A glutamine on a helix of the target, the divalent cation tolerance protein from Erythrobacteraceae, lay at the centre of the site where a nanobody was modelled to bind. The structures and binding effects described here were all computed, and would need to be confirmed by experiment.

Target sequence: MSAMVYCPFPDHEAARRASNTLLDKKLIACANIIGETESIYDWKGERSTDHEVAVLFKTSKERLNDTVGCLAQIHPYDTPAIIGWHCDVISEATGAWIEEVTLGS

Starting nanobody: EVQLVESGGGLVQPGGSLTLSCAASGFKFSDEVMAWYRQAPGKKRELVAFITDSGITDYMDSVKGRFTISRDNAKNSVYLQMNSLRAEDTAVYYCAAASYRYGRRSWGQGTLVTVSS

Predicted starting complex, target first:
């Protein structure tokens, strides 16, 4: 069973560093660094705009919680937006690859 | 309320060893990714090591092979064994907790490690 994690970063260097750490620890099978994004949000009653680098991580259901917790430790923000979800449907080959990388099957 | 209390800091000579401890309360410890950070005078706080719920660990490059992070879920504690200490390891060391539930780090008050001849 597979899962995804979305997380924006302040720049490409931070995104790459986090991605390589998670890959080295076999917490994810893949990081898709999508690219620069404009983030629009409310903070303390003010509308703000920021530039970030969005990343999608591919992981197993078994590694999802550790991946989110690890991101919370290594991320440069104090309160990073880290959003994970389970995959309802995944192709058999993709699911097998993610499990092989993250679980050693 | 989340509480993290570090202990074990002190003065040690270069080449010496220390074990830091962090006692945790107020949350489900076994769900947390635990970490040690340090902050030297005039420098930014930096991640030293982390250990996940399932026991996966990582270390900053300068401490690999010298420091070991571990946890004891029965005692709600995380440890940092520091060997072959160097002057550049002098810093205030902080315990931190983060989980998938909150995504935010919770911090201890810190314990001072001084490596000096």
């Amino acid at each position: 069973m597979s899962a995804m994690v979305y997380c924006p970063f302040p720049d490409h260097e931070a995104a790459r560093r986090a991605s390589n750490t998670l890959l080295d620890k076999k917490l994810i099978a893949c990081a898709n660094i999508i690219g620069e994004t404009e983030s629009i949000y409310d903070w303390k009653g003010e509308r703000s705009t920021d530039h970030e680098v969005a990343v999608l991580f591919k992981t197993s259901k078994e590694r999802l919680n550790d991946t989110v917790g690890c991101l919370a430790q290594i991320h440069p923000y104090d309160t990073p937006a880290i959003i994970g979800w389970h995959c309802d449907v995944i192709s058999e080959a993709t699911g097998a690859w993610i499990e092989e990388v993250t679980l050693g099957s | 309320e989340v509480q993290l209390v570090e202990s074990g800091g002190g003065l040690v000579q270069p080449g010496g060893s220390l074990t830091l401890s962090c006692a945790a309360s107020g949350f489900k410890f076994s769900d947390e990714v635990m970490a040690w950070y340090r902050q030297a005078p005039g420098k930014k706080r930096e991640l030293v090591a982390f250990i996940t719920d399932s026991g996966i660990t990582d270390y900053m490059d300068s401490v690999k092979g010298r420091f070991t992070i571990s946890r004891d879920n029965a005692k709600n504690s995380v440890y940092l064994q520091m060997n072959s200490l160097r002057a550049e390891d002098t810093a205030v060391y902080y315990c931190a907790a983060a989980s998938y539930r909150y995504g935010r780090r919770s911090w201890g008050q810190g314990t001072l490690v001084t490596v000096s001849s």

Numbering runs sequentially along each chain rather than by an antibody scheme. The glutamine, Gln73, met the binder's framework and two of its binding loops, CDR1 and CDR3, while CDR2 faced target Lys25 and Asp66. Each variant was made from the best design so far, called the parent, and only improvements were carried forward.

## Variant 1: T52R and S54D

The binder's Thr52 and Ser54, in CDR2, both hydrogen-bonded to target Asp66. Once T52R and S54D were introduced, predicted binding became far weaker. No reliable pose emerged. Arginine may have crowded the site, or the new aspartate may have repelled Asp66.

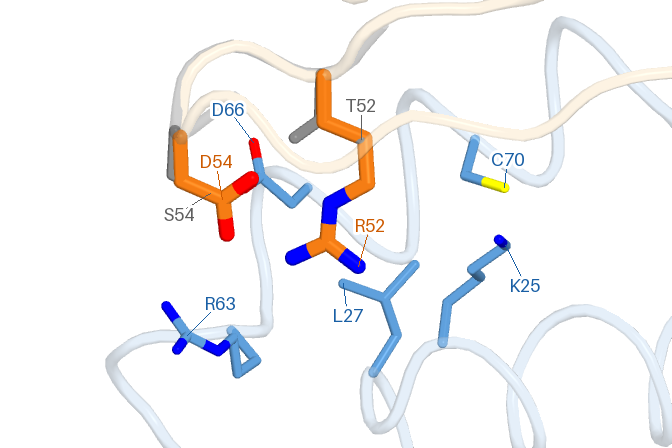
T52R and S54D overlaid on the parent's pose, with old side chains gray, new ones orange, and target residues including Arg63 and Asp66 blue. Throughout, dashed lines are the polar contacts of just the one model drawn; the text goes by what most predictions agree on, which may be fewer bonds.

## Variant 2: K28T and G103T

Lys28 in CDR1 had no steady target contact, and Gly103 in CDR3 only grazed target Ala72 and Pro80. Compared with the parent, K28T and G103T produced tighter predicted binding, and both were kept. Thr103 packed against target Ala72 and Ile82, while Thr28 found no lasting partner. Filling the space beside a glycine was the likelier explanation, though neither mutation was tested alone.

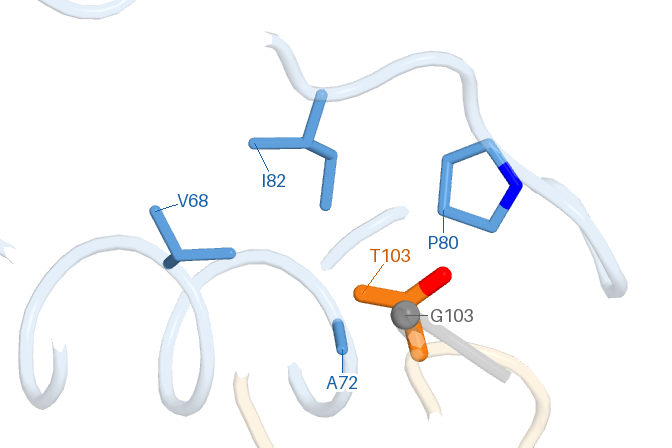
G103T beside target Val68, Ala72, Pro80 and Ile82.

## Variant 3: T52N

In the new parent, Thr52 rested against target Asp66. The T52N variant was predicted to bind far worse, and could not be placed with confidence. Asparagine is also polar, so threonine's compact, branched shape probably mattered here.

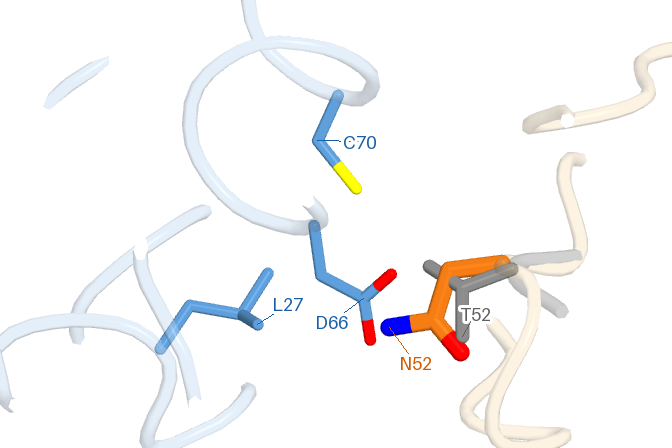
T52N overlaid on the parent's pose, near target Leu27, Asp66 and Cys70.

## Variant 4: M34H and I56T

Met34 in CDR1 brushed target Gln73, and Ile56 in CDR2 lay against target Lys25 and Leu27. The binder with M34H and I56T fell far short of the parent in predicted affinity. Its pose was unresolved. Threonine may have offered too little nonpolar surface, or histidine may have disturbed a position that usually points into a nanobody's core.

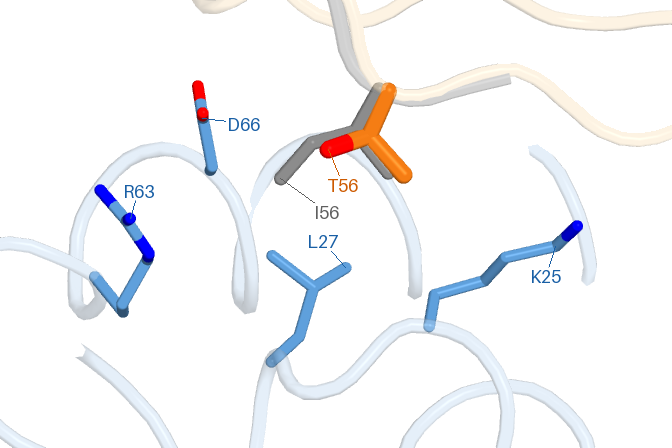
I56T with target Lys25, Leu27, Arg63 and Asp66.

## Variant 5: T57I and Y100S

Thr57 in CDR2 hydrogen-bonded through its backbone to target Lys25, and Tyr100 in CDR3 covered target Asn65 and Val68. Versus the parent, the variant with T57I and Y100S was computed to be much the weaker binder. It had no dependable pose. A backbone bond can survive a side-chain swap, so suspicion fell on the lost ring, although this pair could not establish that.

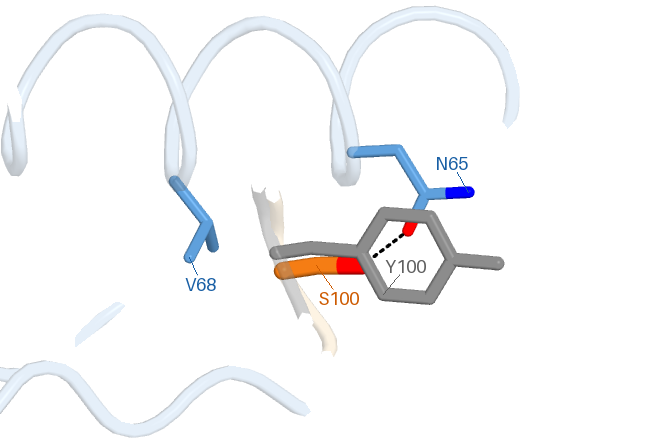
Y100S beside target Asn65 and Val68.

## Variant 6: V33P

Val33 in CDR1 sat against target Gly69, Cys70 and Gln73, with a backbone hydrogen bond to the glutamine. With V33P in place, the nanobody became a far weaker binder in the model. No convincing complex formed. Proline lacks an amide hydrogen and restricts the backbone, and either feature could have upset the fit around Gln73.

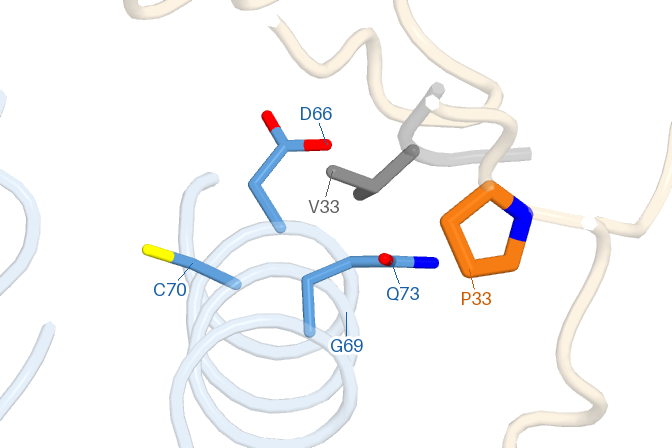
V33P with target Gly69, Cys70 and Gln73.

## Variant 7: S54E and A98Y

The binder's Ser54 hydrogen-bonded to target Asp66, while Ala98 in CDR3 nestled against target Ala72 and Gln73. Relative to the parent, S54E and A98Y gave much looser computed binding. The pose was uncertain. Glutamate brought a negative charge toward Asp66 and tyrosine added considerable bulk, so either could have been responsible.

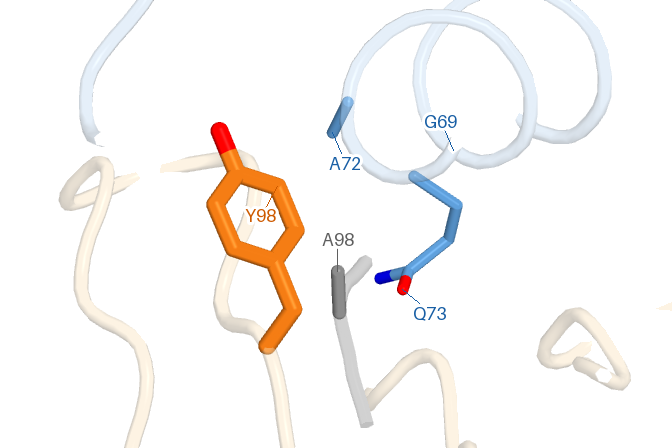
A98Y with target Gly69, Ala72 and Gln73.

## Variant 8: R105T

Arg105 in CDR3 lay along target Gln73, hydrogen-bonded to the backbones of Gln73 and Tyr77, and formed a salt bridge with target Asp78. For R105T, the prediction was far worse binding, with no settled pose. Short, neutral threonine presumably could replace neither arginine's reach nor its charge.

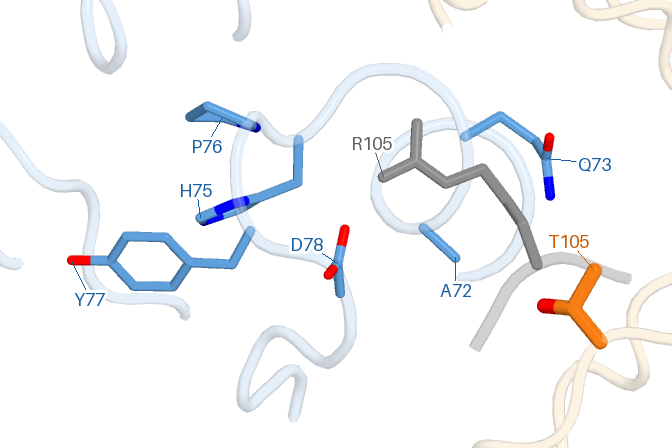
R105T near target Gln73, Tyr77 and Asp78.

## Variant 9: Y100N

The binder's Tyr100 leaned on target Asn65 and Val68. With Y100N, the binder was predicted to underperform the parent by a wide margin. Its contacts could not be assigned reliably, but a small amide was probably a poor substitute for a broad aromatic surface.

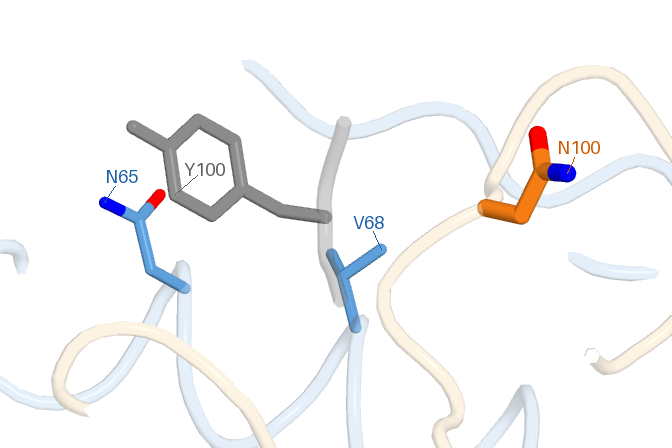
Y100N overlaid on the parent's pose, beside target Asn65 and Val68.

## Variant 10: D53T

Asp53 in CDR2 made only glancing contact with target Asp66, another negatively charged residue. Versus the parent, the D53T variant was predicted to be by far the stronger binder, and it became the new parent. Thr53 packed against Asp66 and hydrogen-bonded to it through both backbone and side chain. The mutation probably helped by removing charge repulsion while supplying a hydroxyl donor for the carboxylate.

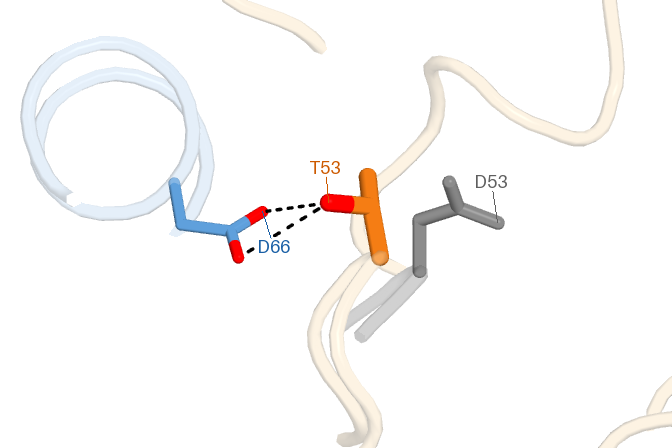
D53T beside target Asp66.

## Variant 11: T52H

The neighbouring binder residue, Thr52, touched and hydrogen-bonded to target Asp66. Once T52H was introduced, modelled binding became far weaker, and no trustworthy pose remained. Histidine, like arginine and asparagine, extends farther than threonine, which suggested that this position had little room to spare.

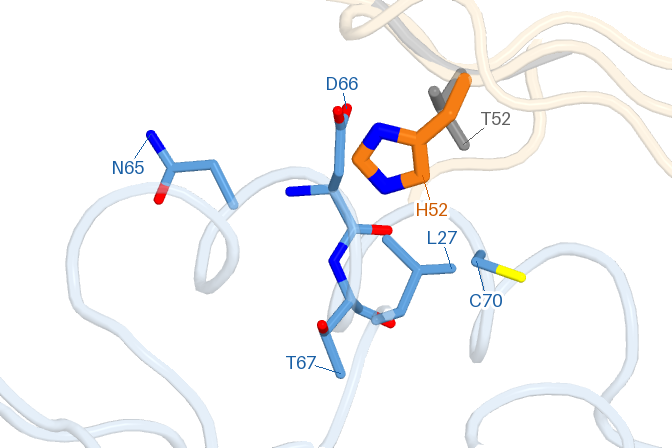
T52H overlaid on the parent's pose, near target Leu27, Asp66 and Cys70.

## Variant 12: V33Y and T103K

The binder's Val33 contacted target Gly69 and Gln73, and its Thr103 met target Ala72 and Ile82. Compared with the parent, V33Y and T103K produced far looser predicted binding. The binder could not be positioned reliably. Both mutations put large side chains where small ones had fitted, so crowding at either was plausible.

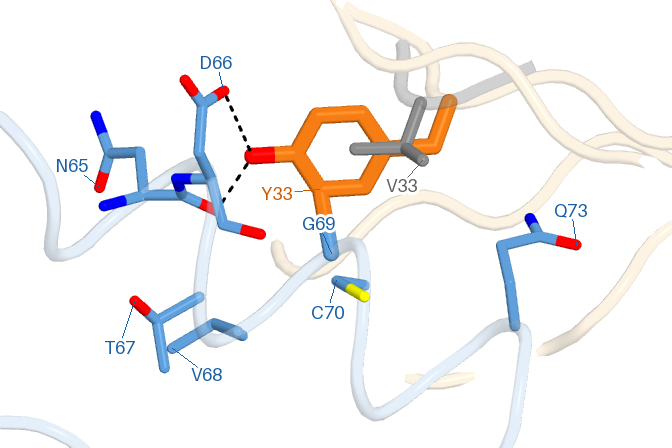
V33Y along target residues Asn65 to Cys70 and Gln73.

## Variant 13: Y100S

This time the binder's Tyr100, still against target Asn65 and Val68, became serine with no accompanying mutation. The Y100S variant was expected to bind far worse. Ser100 reached Val68 but not Asn65. Elsewhere, binder Val33 stopped packing on target Gln73, binder Ala96 lost its backbone bond to that glutamine, and binder Thr103 left target Ala72. New contacts from Val33 to target Asp66 and from binder Arg105 to the Ala72 backbone did not compensate. The ring therefore seemed to help seat the wider interface.

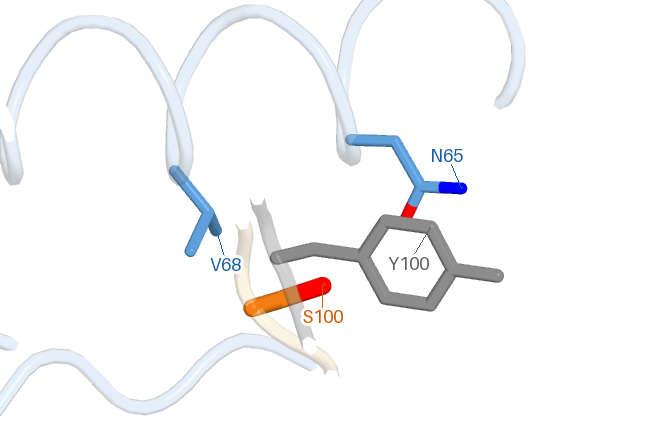
Y100S with target Asn65 and Val68.

## Variant 14: E32Y and S54Q

Glu32 in CDR1 had no consistent target partner, while Ser54 in CDR2 hydrogen-bonded to target Asp66 through backbone and side chain. The binder with E32Y and S54Q was predicted to outbind the parent, and both mutations were carried forward. Gln54 kept the backbone bond, packed against Asp66, and added hydrogen bonds to target Arg63 and the backbone of target Glu62. Tyr32 made no steady contact, and binder Arg104 lost a hydrogen bond to target Thr79. Glutamine's longer, uncharged side chain could explain the gain, but a contribution from E32Y remained possible.

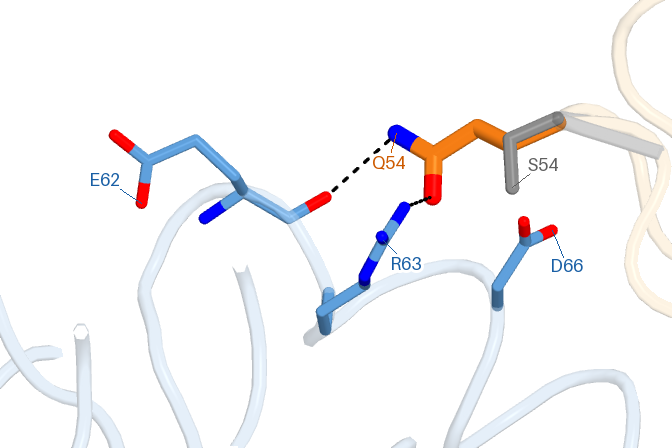
S54Q with target Glu62, Arg63 and Asp66.

## Variant 15: R104L

Arg104 in CDR3 now only skimmed target Asp78 and Thr79. Versus the parent, the R104L variant was modelled as much the weaker binder. Leu104 packed against Thr79, while binder Gln54 no longer packed against target Asp66. These small shifts did not explain so large a drop, though losing a positive charge near Asp78 may have contributed.

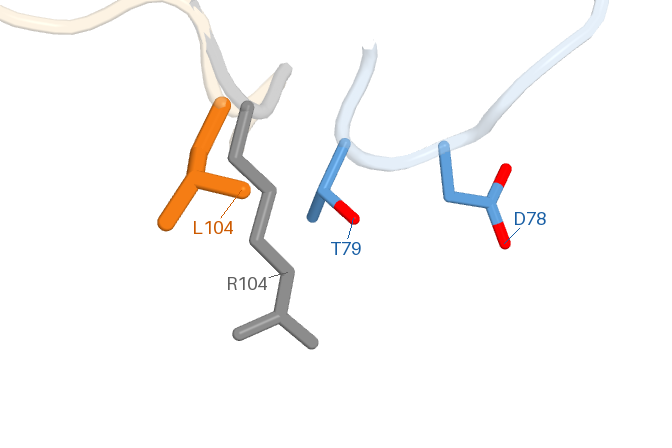
R104L beside target Asp78 and Thr79.

## Variant 16: A35Y and R105Y

Ala35 in CDR1 and Arg105 in CDR3 both touched target Gln73, and the arginine also held target Tyr77 and Asp78. Once A35Y and R105Y were introduced, predicted binding weakened greatly, leaving no clear pose. Tyr35 may have crowded the glutamine, and Tyr105 lacked the charge for a salt bridge.

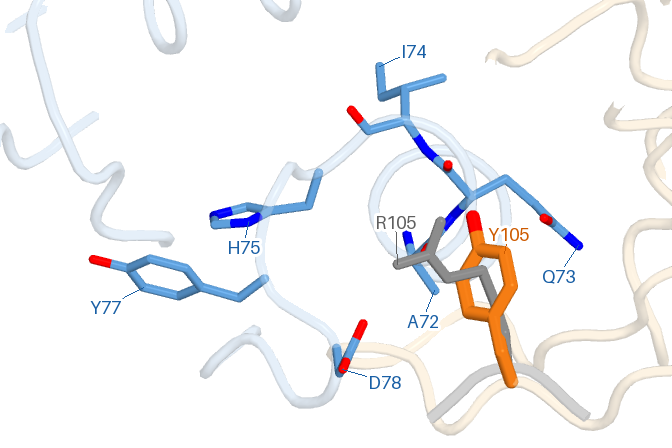
R105Y overlaid on the parent's pose, near target Gln73, Tyr77 and Asp78.

## Variant 17: A96V and R105G

In CDR3, Ala96 made a backbone hydrogen bond to target Gln73, and Arg105 spanned target Gln73, Tyr77 and Asp78. Set against the parent, A96V and R105G yielded far looser computed binding. No credible pose was found. Losing the arginine may have sufficed, as R105T suggested, so valine's own effect remained unknown.

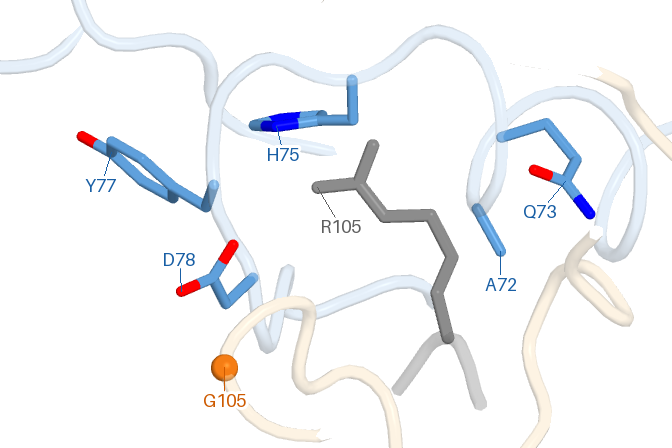
R105G overlaid on the parent's pose, near target Gln73, Tyr77 and Asp78.

## Variant 18: I56Q

The binder's Ile56 lay against target Lys25, Leu27 and Arg63. The I56Q variant was predicted to bind worse. Gln56 traded that packing for a hydrogen bond to the Lys25 backbone. Nearby, binder Thr52 lost its hydrogen bond to target Asp66, and binder Gln54 lost its packing there and its bond to target Glu62. Isoleucine's nonpolar bulk probably braced CDR2, in keeping with the earlier variant containing I56T.

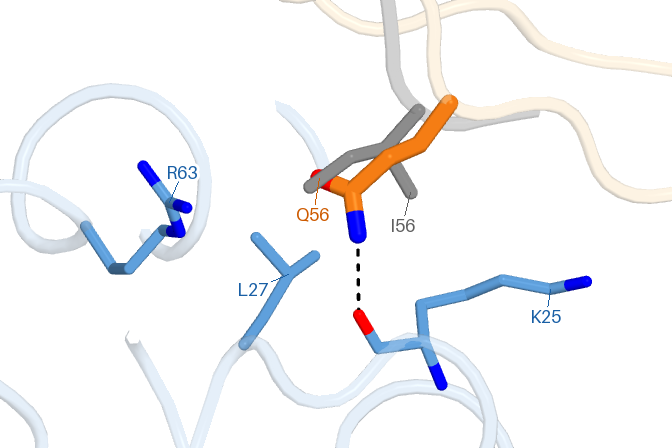
I56Q with target Lys25, Leu27 and Arg63.

## The final design

Variant 14 was the best overall. It carried K28T, E32Y, D53T, S54Q and G103T, had a confidently modelled interface, and was predicted to bind far better than the start.

Final sequence: EVQLVESGGGLVQPGGSLTLSCAASGFTFSDYVMAWYRQAPGKKRELVAFITTQGITDYMDSVKGRFTISRDNAKNSVYLQMNSLRAEDTAVYYCAAASYRYTRRSWGQGTLVTVSS

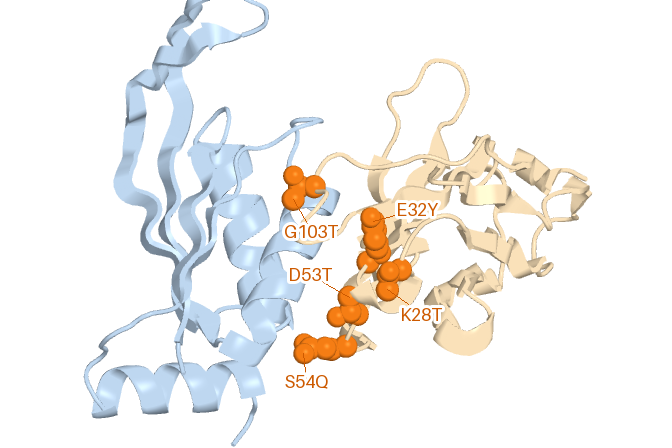
The whole final complex, with the target pale blue, the binder pale orange, and side chains that differ from the start as orange spheres.

## What the target wanted

The predictions favored a close fit around target Gln73, with compact side chains at binder Val33, Ala35 and Ala96 and hydrogen bonds from framework Tyr37. Opposite target Asp66, they favored neutral hydrogen-bonding residues: threonine at binder positions 52 and 53, and probably glutamine at 54.

Packing came from the binder's nonpolar Ile56, aromatic Tyr100 and small Thr103, along with Leu47 and Phe50, which were never varied. Charges were complementary, with binder Arg105 paired to target Asp78, binder Arg104 close by, and binder Asp58 paired to target Lys25.

The predictions argued against acidic side chains facing target Asp66 and, in the binder, against longer residues at 52, proline at 33, polar replacements at 56, small residues at 100, and removing Arg104 or Arg105. Bulky side chains around target Gln73 also looked unfavorable, though that evidence came only from paired mutations.